Nanobody substitutions against a Chitinophaga response regulator receiver protein

The starting design is a nanobody (VHH) of 118 residues, directed at a response regulator receiver protein from Chitinophaga. The target sequence may cover just one domain of that protein. All structures and binding effects here are inferred by computation rather than observed.

Target sequence: MQKPLLLLIKDTTREKIENEEILYATVEKHYTKIVLINDRNFIVRTSLRRFEKRLPPNLFIRIHKNYIVCLRHIRYVDTVVTMKNGEPLPISKEFKESFLSNFDII

Starting design: QVQLVESGGGLVQAGGSLRLSCAASGSSFIFNTMGWYRQAPGKQRDFLAVISPRGHTVYADSVKGRFTISRDNAKNTAYLQMNSLKVEDTAVYYCAAYRITGDRERYWGQGTQVTVSS

Here is the predicted structure of the unmutated complex.
């Protein structure tokens, strides 16, 4: 079972973040930006690949070299993935088939 | 590449209505997702609404039922109709455009002030 995160927010204070609070994560320069369902975000000094390993693989999927999304927080899927906060995110060809395999498509 | 200009802000009494416009310049408006956000002093920028190229909409719970996002592709313009305005709706309102051509790009307008008086 994957553990919740303790993320540094200021000085020595860390905030506990449950995996289910995460909307998506993305590359931001040399950091990973973690976007939450409550419109807050965190910038952490790690690669997206390393961050991916800390997440439950049944809840999070890579959709693009620069984006990992929480499956529970997807609103629409067409040529892009639209998250519940309205943000559209790109699906690259490399990840599309693996991404779609997480759904029962009717 | 994409430039956004908001208009239609101003002073309005509580319970009133206001329609914001976002004129986009640059190519490919019909392929962009358009959005509206707002920022009150001392607060983070809050999501309000988006409309996809195909017309699918998402609204923040705080404005659902009061605000309506729309688009006119012929005019390269997105709109936010705001009804039943409250003092807590006072903020700078920003238009956003999302362009996806492999990676995602997000563009912001300069903002327009909306002030709701009691």
């Amino acid at each position: 079972m994957q553990k919740p995160l303790l993320l540094l927010i200021k000085d020595t204070t860390r905030e506990k973040i449950e995996n289910e609070e995460i909307l998506y994560a993305t590359v931001e320069k040399h950091y990973t930006k973690i976007v939450l369902i409550n419109d807050r975000n965190f910038i952490v000094r790690t690669s997206l690949r390393r961050f991916e390993k800390r997440l439950p693989p049944n809840l999070f999927i890579r959709i693009h070299k620069n984006y990992i999304v929480c499956l529970r927080h997807i609103r629409y899927v067409d040529t892009v993935v639209t998250m519940k906060n309205g943000e559209p995110l790109p699906i690259s060809k490399e990840f599309k088939e693996s991404f779609l395999s997480n759904f029962d498509i009717i | 590449q994409v430039q956004l200009v908001e208009s239609g802000g101003g002073l309005v009494q509580a319970g009133g209505s206001l329609r914001l416009s976002c004129a986009a310049s640059g190519s490919s408006f019909i392929f962009n997702t358009m959005g509206w956000y707002r920022q009150a002093p001392g607060k983070q920028r809050d999501f309000l609404a988006v409309i996809s190229p195909r017309g699918h909409t998402v609204y923040a719970d705080s404005v659902k039922g009061r605000f309506t996002i729309s688009r006119d592709n012929a005019k390269n313009t997105a709109y936010l109709q705001m009804n039943s305005l409250k003092v807590e709706d006072t903020a700078v309102y920003y238009c956003a455009a999302y362009r996806i051509t492999g990676d995602r790009e997000r563009y912001w307008g300069q903002g327009t002030q909306v002030t709701v008086s009691s």

Residues are numbered sequentially along each chain, without an antibody numbering scheme. The nanobody sits across the target's Gly86–Leu89 strand and the surface around it. Framework Phe47 rests on target Asn85 and Gly86. In CDR2, Val50 and Val58 also cover Gly86, while His56 and Val58 lie against target Tyr76. Thr33 of CDR1 and Tyr98 and Ile100 of CDR3 gather around target Pro88, with Ile100 extending to Val80, Leu89 and Pro90. Further along CDR3, Asp103 and the backbone of Gly102 hydrogen bond to target His64, Arg104 forms a salt bridge with target Glu87, and Arg106 lies near the like charge of target Lys33. Each trial modifies the best design so far, called the incumbent.

Trial 1. Following Ser52→Thr, the binder is predicted to bind the target more tightly. Ser52, in CDR2, has no persistent contact, whereas threonine brushes target Tyr76 and Thr82. The added methyl group may fill a little space or steady the loop, though such light contact explains the gain only in part. This variant becomes the incumbent.

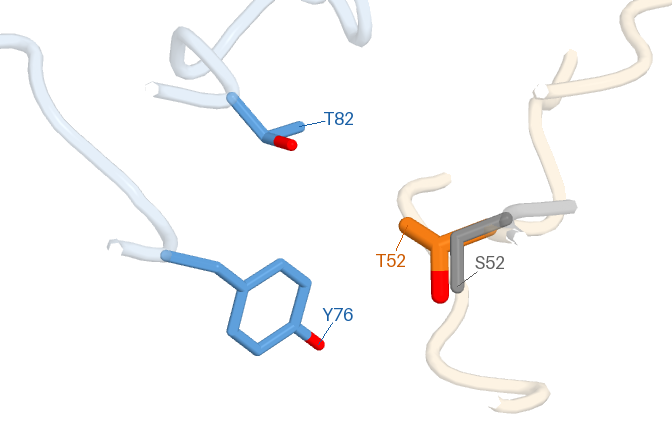
Ser52→Thr beside target Tyr76 and Thr82, with the old side chain in gray, the new one in orange and target residues in blue. Dashes in these pictures mark polar contacts in a single prediction; the text goes by what most predictions agree on, which may be fewer bonds.

Trial 2. The Arg104→Thr variant is computed to bind about as well as the incumbent. This CDR3 position gives up its salt bridge with target Glu87 and its contact with Leu89, and instead hydrogen bonds to the backbone of target Pro88. Binder Arg106 takes over the pairing with Glu87, and binder Asp103 gains a hydrogen bond and packing with target Tyr67. The gains and losses appear to cancel, and the incumbent stays.

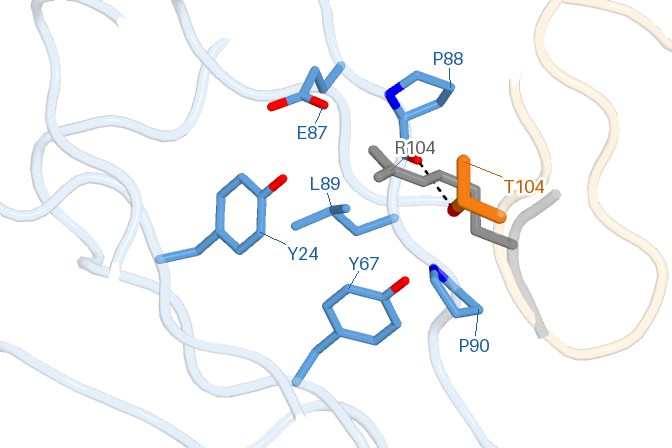
Arg104→Thr with target Tyr67, Glu87, Pro88 and Leu89.

Trial 3. After His56→Asn/Asp103→Phe/Arg104→Thr, the modelled interface is plausibly more stable. Asn56 lies against target Tyr76 as histidine did. Position 103 trades its hydrogen bond to target His64 for a phenyl ring resting on Val27, Asn66 and Tyr67. Thr104 drops arginine's contacts with Glu87 and Leu89, but sits against target Pro88, hydrogen bonds to its backbone, and uses its own backbone to bond to Tyr67. The backbone of binder Gly102 switches from target His64 to Asn66, and binder Ile100 leaves Leu89. Covering the valine and tyrosine with a nonpolar side chain is an attractive explanation, especially as Thr104 alone made little difference, but Phe103 is not tested in isolation. All three substitutions pass into the new incumbent.

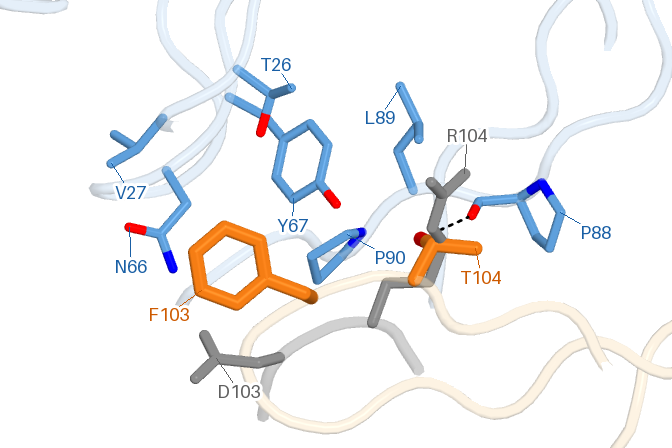
Arg104→Thr and Asp103→Phe with target Val27, Asn66, Tyr67 and Pro88.

Trial 4. Following Val50→Ser/Arg54→Ser/Val58→Phe, the target is expected to be bound less well than by the incumbent. Within CDR2, Ser50 only grazes target Gly86 and Ser54 only grazes target Asp78, where the larger side chains packed. Phe58 keeps valine's partners, Arg75, Tyr76 and Gly86, but binder Asn56 loses Tyr76. New contacts from binder Tyr37, Gln44 and Arg106 to target Asn85, Asn38 and Asp39, respectively, do not compensate. Looser CDR2 packing is a likely cause, though no single substitution can be blamed. None is kept.

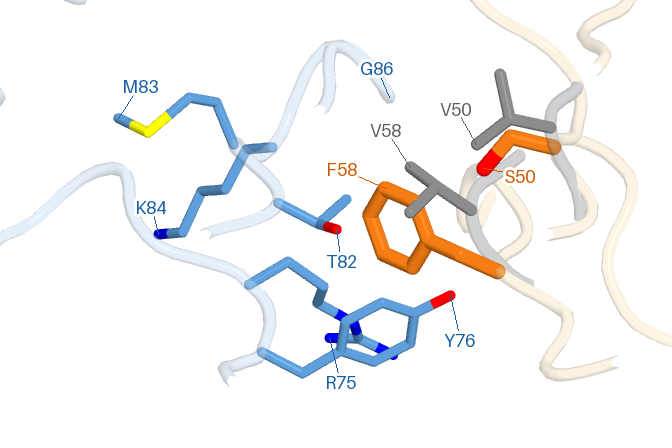
Val58→Phe and Val50→Ser with target Arg75, Tyr76, Thr82 and Gly86.

Trial 5. Following Tyr98→Ile, the binder is predicted to bind much less tightly. The CDR3 tyrosine spans target Glu87 and Pro88, while isoleucine reaches only the proline. Binder Ile100 regains target Leu89 and binder Arg106 pairs with Glu87, yet the deficit is large. Aromatic rings stack well against proline, and a shorter, branched side chain probably cannot cover this stretch of strand in the same way. Tyr98 stays.

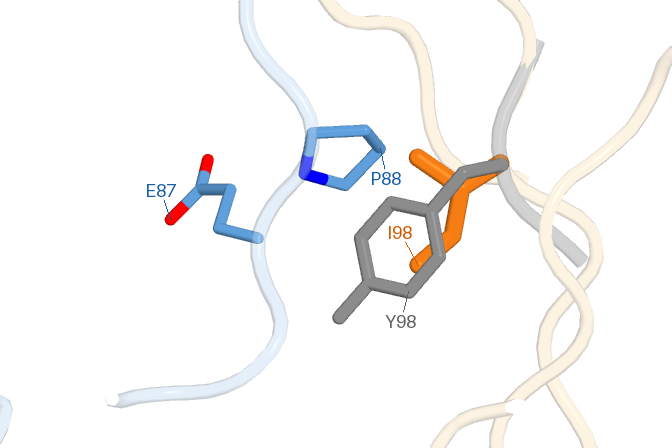
Tyr98→Ile with target Glu87 and Pro88.

Trial 6. The Val50→Gln variant is a weaker predicted binder than the incumbent. Glutamine replaces valine's packing against target Gly86 with a hydrogen bond to its backbone, and the pose shifts. Binder Thr33, Phe47 and Asn56 lose target Pro88, Asn85 and Tyr76, respectively, while new contacts form with target Asn85, Asn38 and Arg75 through binder Tyr37, Gln44 and Phe47. Glycine leaves a flat patch that a compact nonpolar group seems to cover better than a polar one. Val50 is retained.

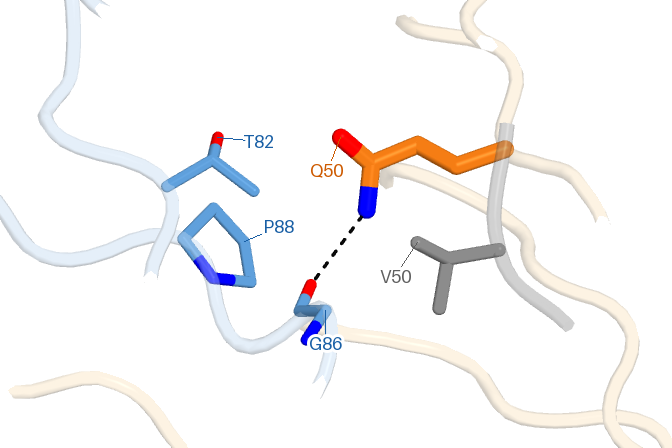
Val50→Gln with target Thr82, Gly86 and Pro88.

Trial 7. After Phe103→Met, the computed interface is plausibly as stable as before. Methionine still lies against target Asn66 and Tyr67 but misses Val27, and the backbone bond from binder Gly102 returns from Asn66 to His64. This suggests that the site accepts a sizeable nonpolar side chain without requiring a ring or the Val27 contact. The incumbent keeps Phe103.

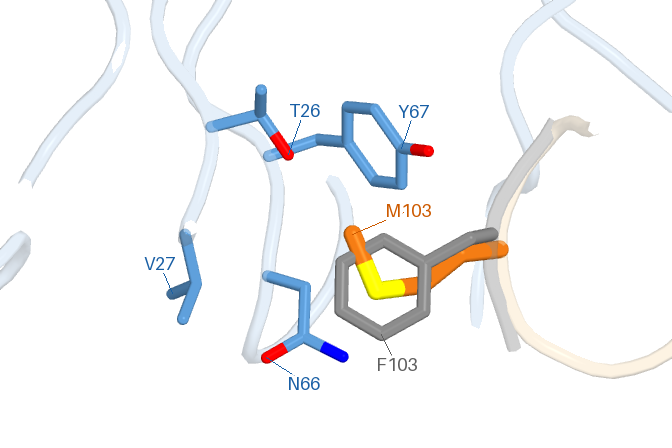
Phe103→Met with target Val27, Asn66 and Tyr67.

Trial 8. Following Val58→Glu, the target is predicted to be bound far less well. Glutamate stays against target Arg75 and forms a salt bridge with it, but abandons Tyr76 and Gly86. A surface ion pair competes with water and often yields little, so it probably cannot repay the lost nonpolar packing. The substitution is dropped.

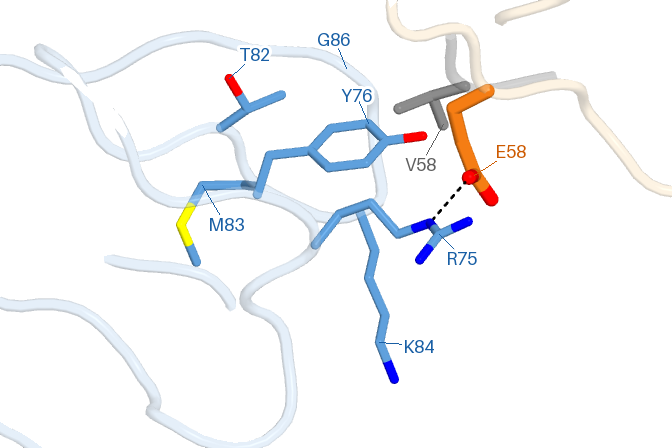
Val58→Glu with target Arg75, Tyr76 and Gly86.

Trial 9. Following Thr57→Glu/Tyr98→Leu/Gly102→Leu, the binder is expected to hold the target less tightly. Positions 57 and 102 keep their bonds to target Tyr76 and Asn66, which they make through the backbone. Leu98 touches target Pro88 but loses Glu87, and binder Ile100 and Arg106 pick up Leu89 and Glu87, just as with Ile98. That resemblance points toward position 98, although the three effects cannot be separated. The incumbent is unchanged.

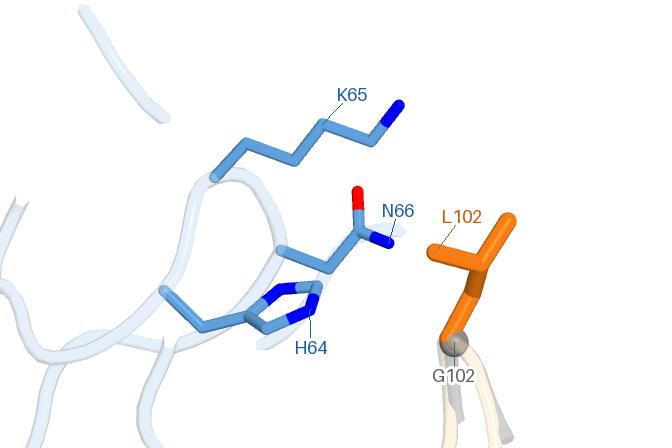
Gly102→Leu with target His64, Lys65 and Asn66.

Trial 10. The Tyr98→Asn/Gly102→Leu/Phe103→Ser variant is computed to be a much weaker binder. It cannot be placed reliably on the target, so its contacts are unknown. The substitutions remove the rings that covered target Glu87 and Pro88 on one side and Val27, Asn66 and Tyr67 on the other, along with a flexible glycine. Together they may leave CDR3 too little to anchor with. None is carried forward.

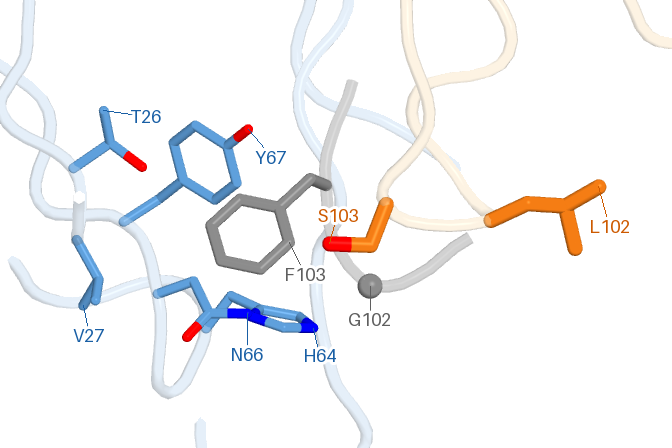
Phe103→Ser and Gly102→Leu, overlaid on the incumbent's pose, with target Val27, His64, Asn66 and Tyr67.

Trial 11. After Val58→Ala, the modelled interface is plausibly less stable. Alanine still meets target Arg75 and Tyr76 but falls short of Gly86. Binder Thr57 loses its backbone bond to Tyr76, while binder Tyr37 gains a bond to the backbone of target Asn85. The penalty is milder than with glutamate, consistent with a site that prefers nonpolar character and a close fit in size. Val58 stays.

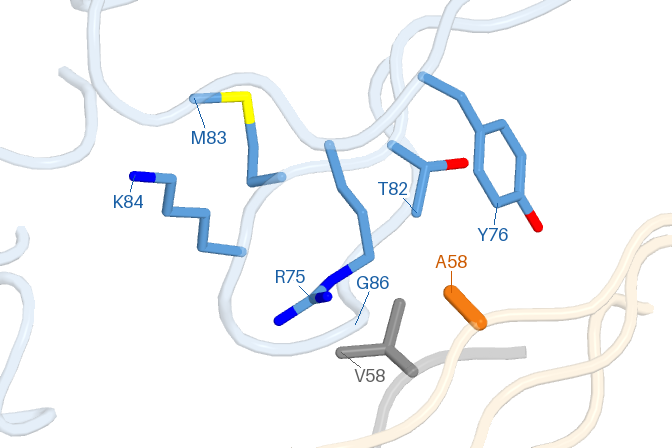
Val58→Ala with target Arg75, Tyr76 and Gly86.

Trial 12. Following Tyr98→Val, the target is expected to be bound much less well than by the incumbent. Valine keeps target Pro88 and loses Glu87. Binder Thr104 also stops packing against Pro88, though Ile100 regains Leu89. As with isoleucine, being hydrophobic seems insufficient without tyrosine's shape and reach. The substitution is discarded.

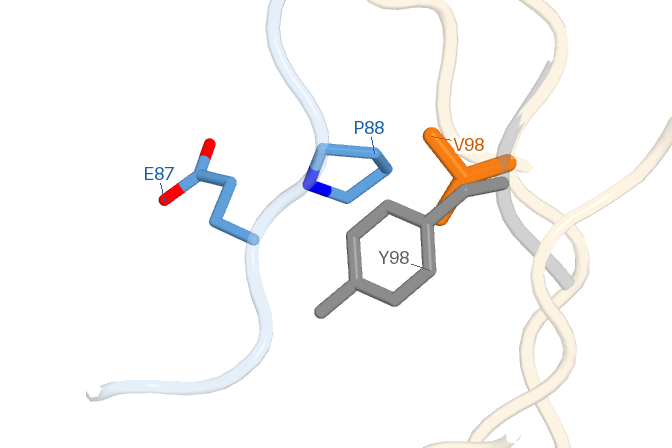
Tyr98→Val with target Glu87 and Pro88.

Trial 13. Following Ile100→Pro, the binder is predicted to bind far less tightly. Isoleucine lies across a nonpolar patch formed by target Val80, Pro88 and Pro90, whereas proline makes only glancing contact with Val80. Lost burial is the likely cause, and proline's constrained backbone may also reshape CDR3. Ile100 is retained.

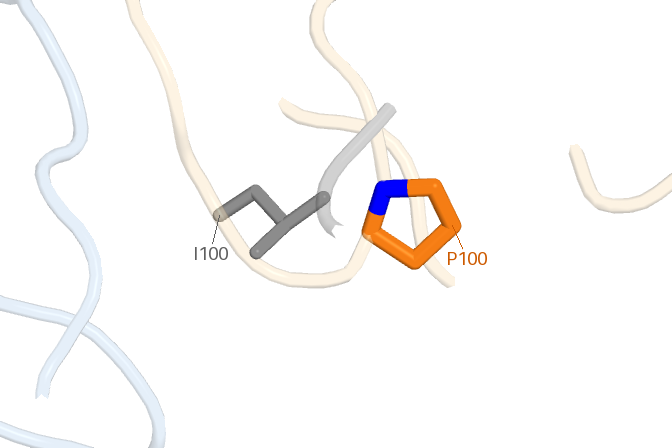
Ile100→Pro, with the earlier binder overlaid on the variant's pose and no target residues drawn.

Trial 14. The Asn56→His/Thr101→Gly/Glu105→Gln variant is essentially no different from the incumbent in computed binding. His56 rests on target Tyr76 as asparagine does. Position 101 goes from no lasting contact to a light touch on target His64 and Pro90, and position 105 makes no persistent contact in either form. These positions appear tolerant, unless opposing effects cancel. The incumbent stays.

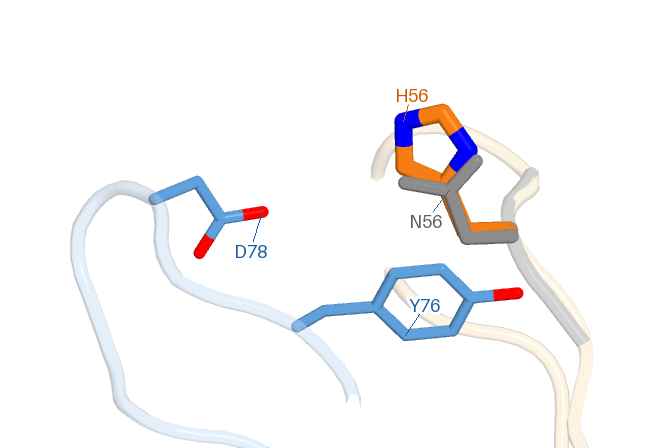
Asn56→His with target Tyr76 and Asp78.

Trial 15. After Asn56→His/Tyr98→Trp/Thr104→Arg, the predicted interface is plausibly less stable. His56 keeps target Tyr76, and Trp98 keeps Pro88 but loses Glu87 despite its larger ring. Arg104 preserves the bond to the Pro88 backbone and adds a salt bridge with Glu87, a hydrogen bond to Tyr24 and contact with Leu89. It gives up threonine's packing against Pro88 and the backbone bond to Tyr67. Binder Phe103 also loses target Val27 and Asn66, and binder Gly102 switches to His64. CDR3 seems less well seated, but responsibility cannot be assigned to one substitution. None is kept.

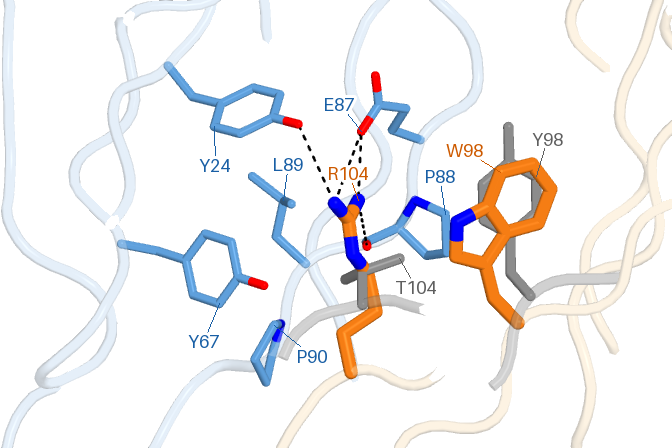
Thr104→Arg and Tyr98→Trp with target Tyr24, Tyr67, Glu87 and Pro88.

Trial 16. Following Thr104→Ile, the target is predicted to be bound less well. Isoleucine maintains the backbone bond to target Tyr67 and lies against Glu87 and Leu89, but loses both the packing and the hydrogen bond at Pro88. It is branched like threonine yet has no hydroxyl, which suggests that a donor for the Pro88 backbone matters here. Thr104 stays.

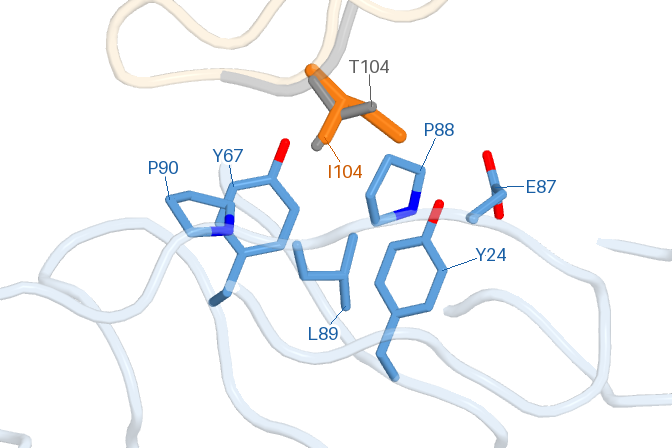
Thr104→Ile with target Tyr67, Glu87, Pro88 and Leu89.

Trial 17. Following Thr104→His, the binder is expected to bind much less tightly. Histidine retains the backbone bond to target Tyr67, adds side-chain bonds to Tyr67 and Glu87, and touches Leu89, but it too loses Pro88. Hydrogen bonds to other partners apparently do not replace that interaction. The contacts do not explain why the penalty exceeds isoleucine's. The incumbent stands.

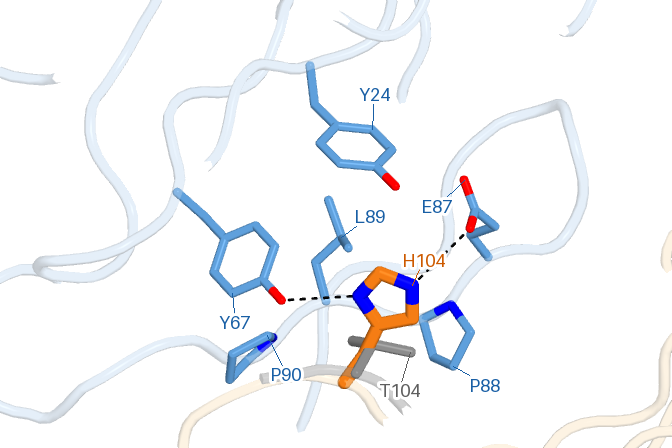
Thr104→His with target Tyr67, Glu87, Pro88 and Leu89.

The best design overall is that of trial 3, carrying Ser52→Thr/His56→Asn/Asp103→Phe/Arg104→Thr. It is predicted to bind far better than the starting design, and its interface is modelled with confidence.

Final design: QVQLVESGGGLVQAGGSLRLSCAASGSSFIFNTMGWYRQAPGKQRDFLAVITPRGNTVYADSVKGRFTISRDNAKNTAYLQMNSLKVEDTAVYYCAAYRITGFTERYWGQGTQVTVSS

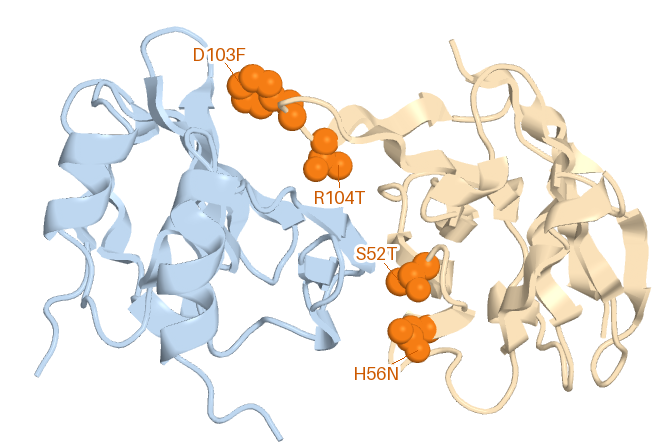
The whole final complex, with the target in pale blue, the binder in pale orange and side chains that differ from the start as orange spheres.

Against this target, the predictions favor close packing around Gly86 and Pro88. In CDR3 they favor tyrosine at 98 to span target Glu87 and Pro88, and a hydrophobic side chain such as isoleucine at 100 to cover Val80, Pro88 and Pro90. Position 103 suits phenylalanine or methionine over target Asn66 and Tyr67. Position 104 suits a donor to the Pro88 backbone: threonine in the final design, though arginine does about as well alongside Asp103. In CDR2 the predictions favor compact, nonpolar valines at 50 and 58, against target Gly86 and Tyr76, and threonine over serine at 52. Binder positions 56, 101 and 105 appear more forgiving.

They disfavor short branched side chains at 98, proline at 100, isoleucine or histidine at 104, glutamine at 50, and alanine or glutamate at 58. Above all, they argue against giving up packing for a new polar contact, since the hydrogen bond at 50 and the salt bridge at 58 each come with weaker predicted binding.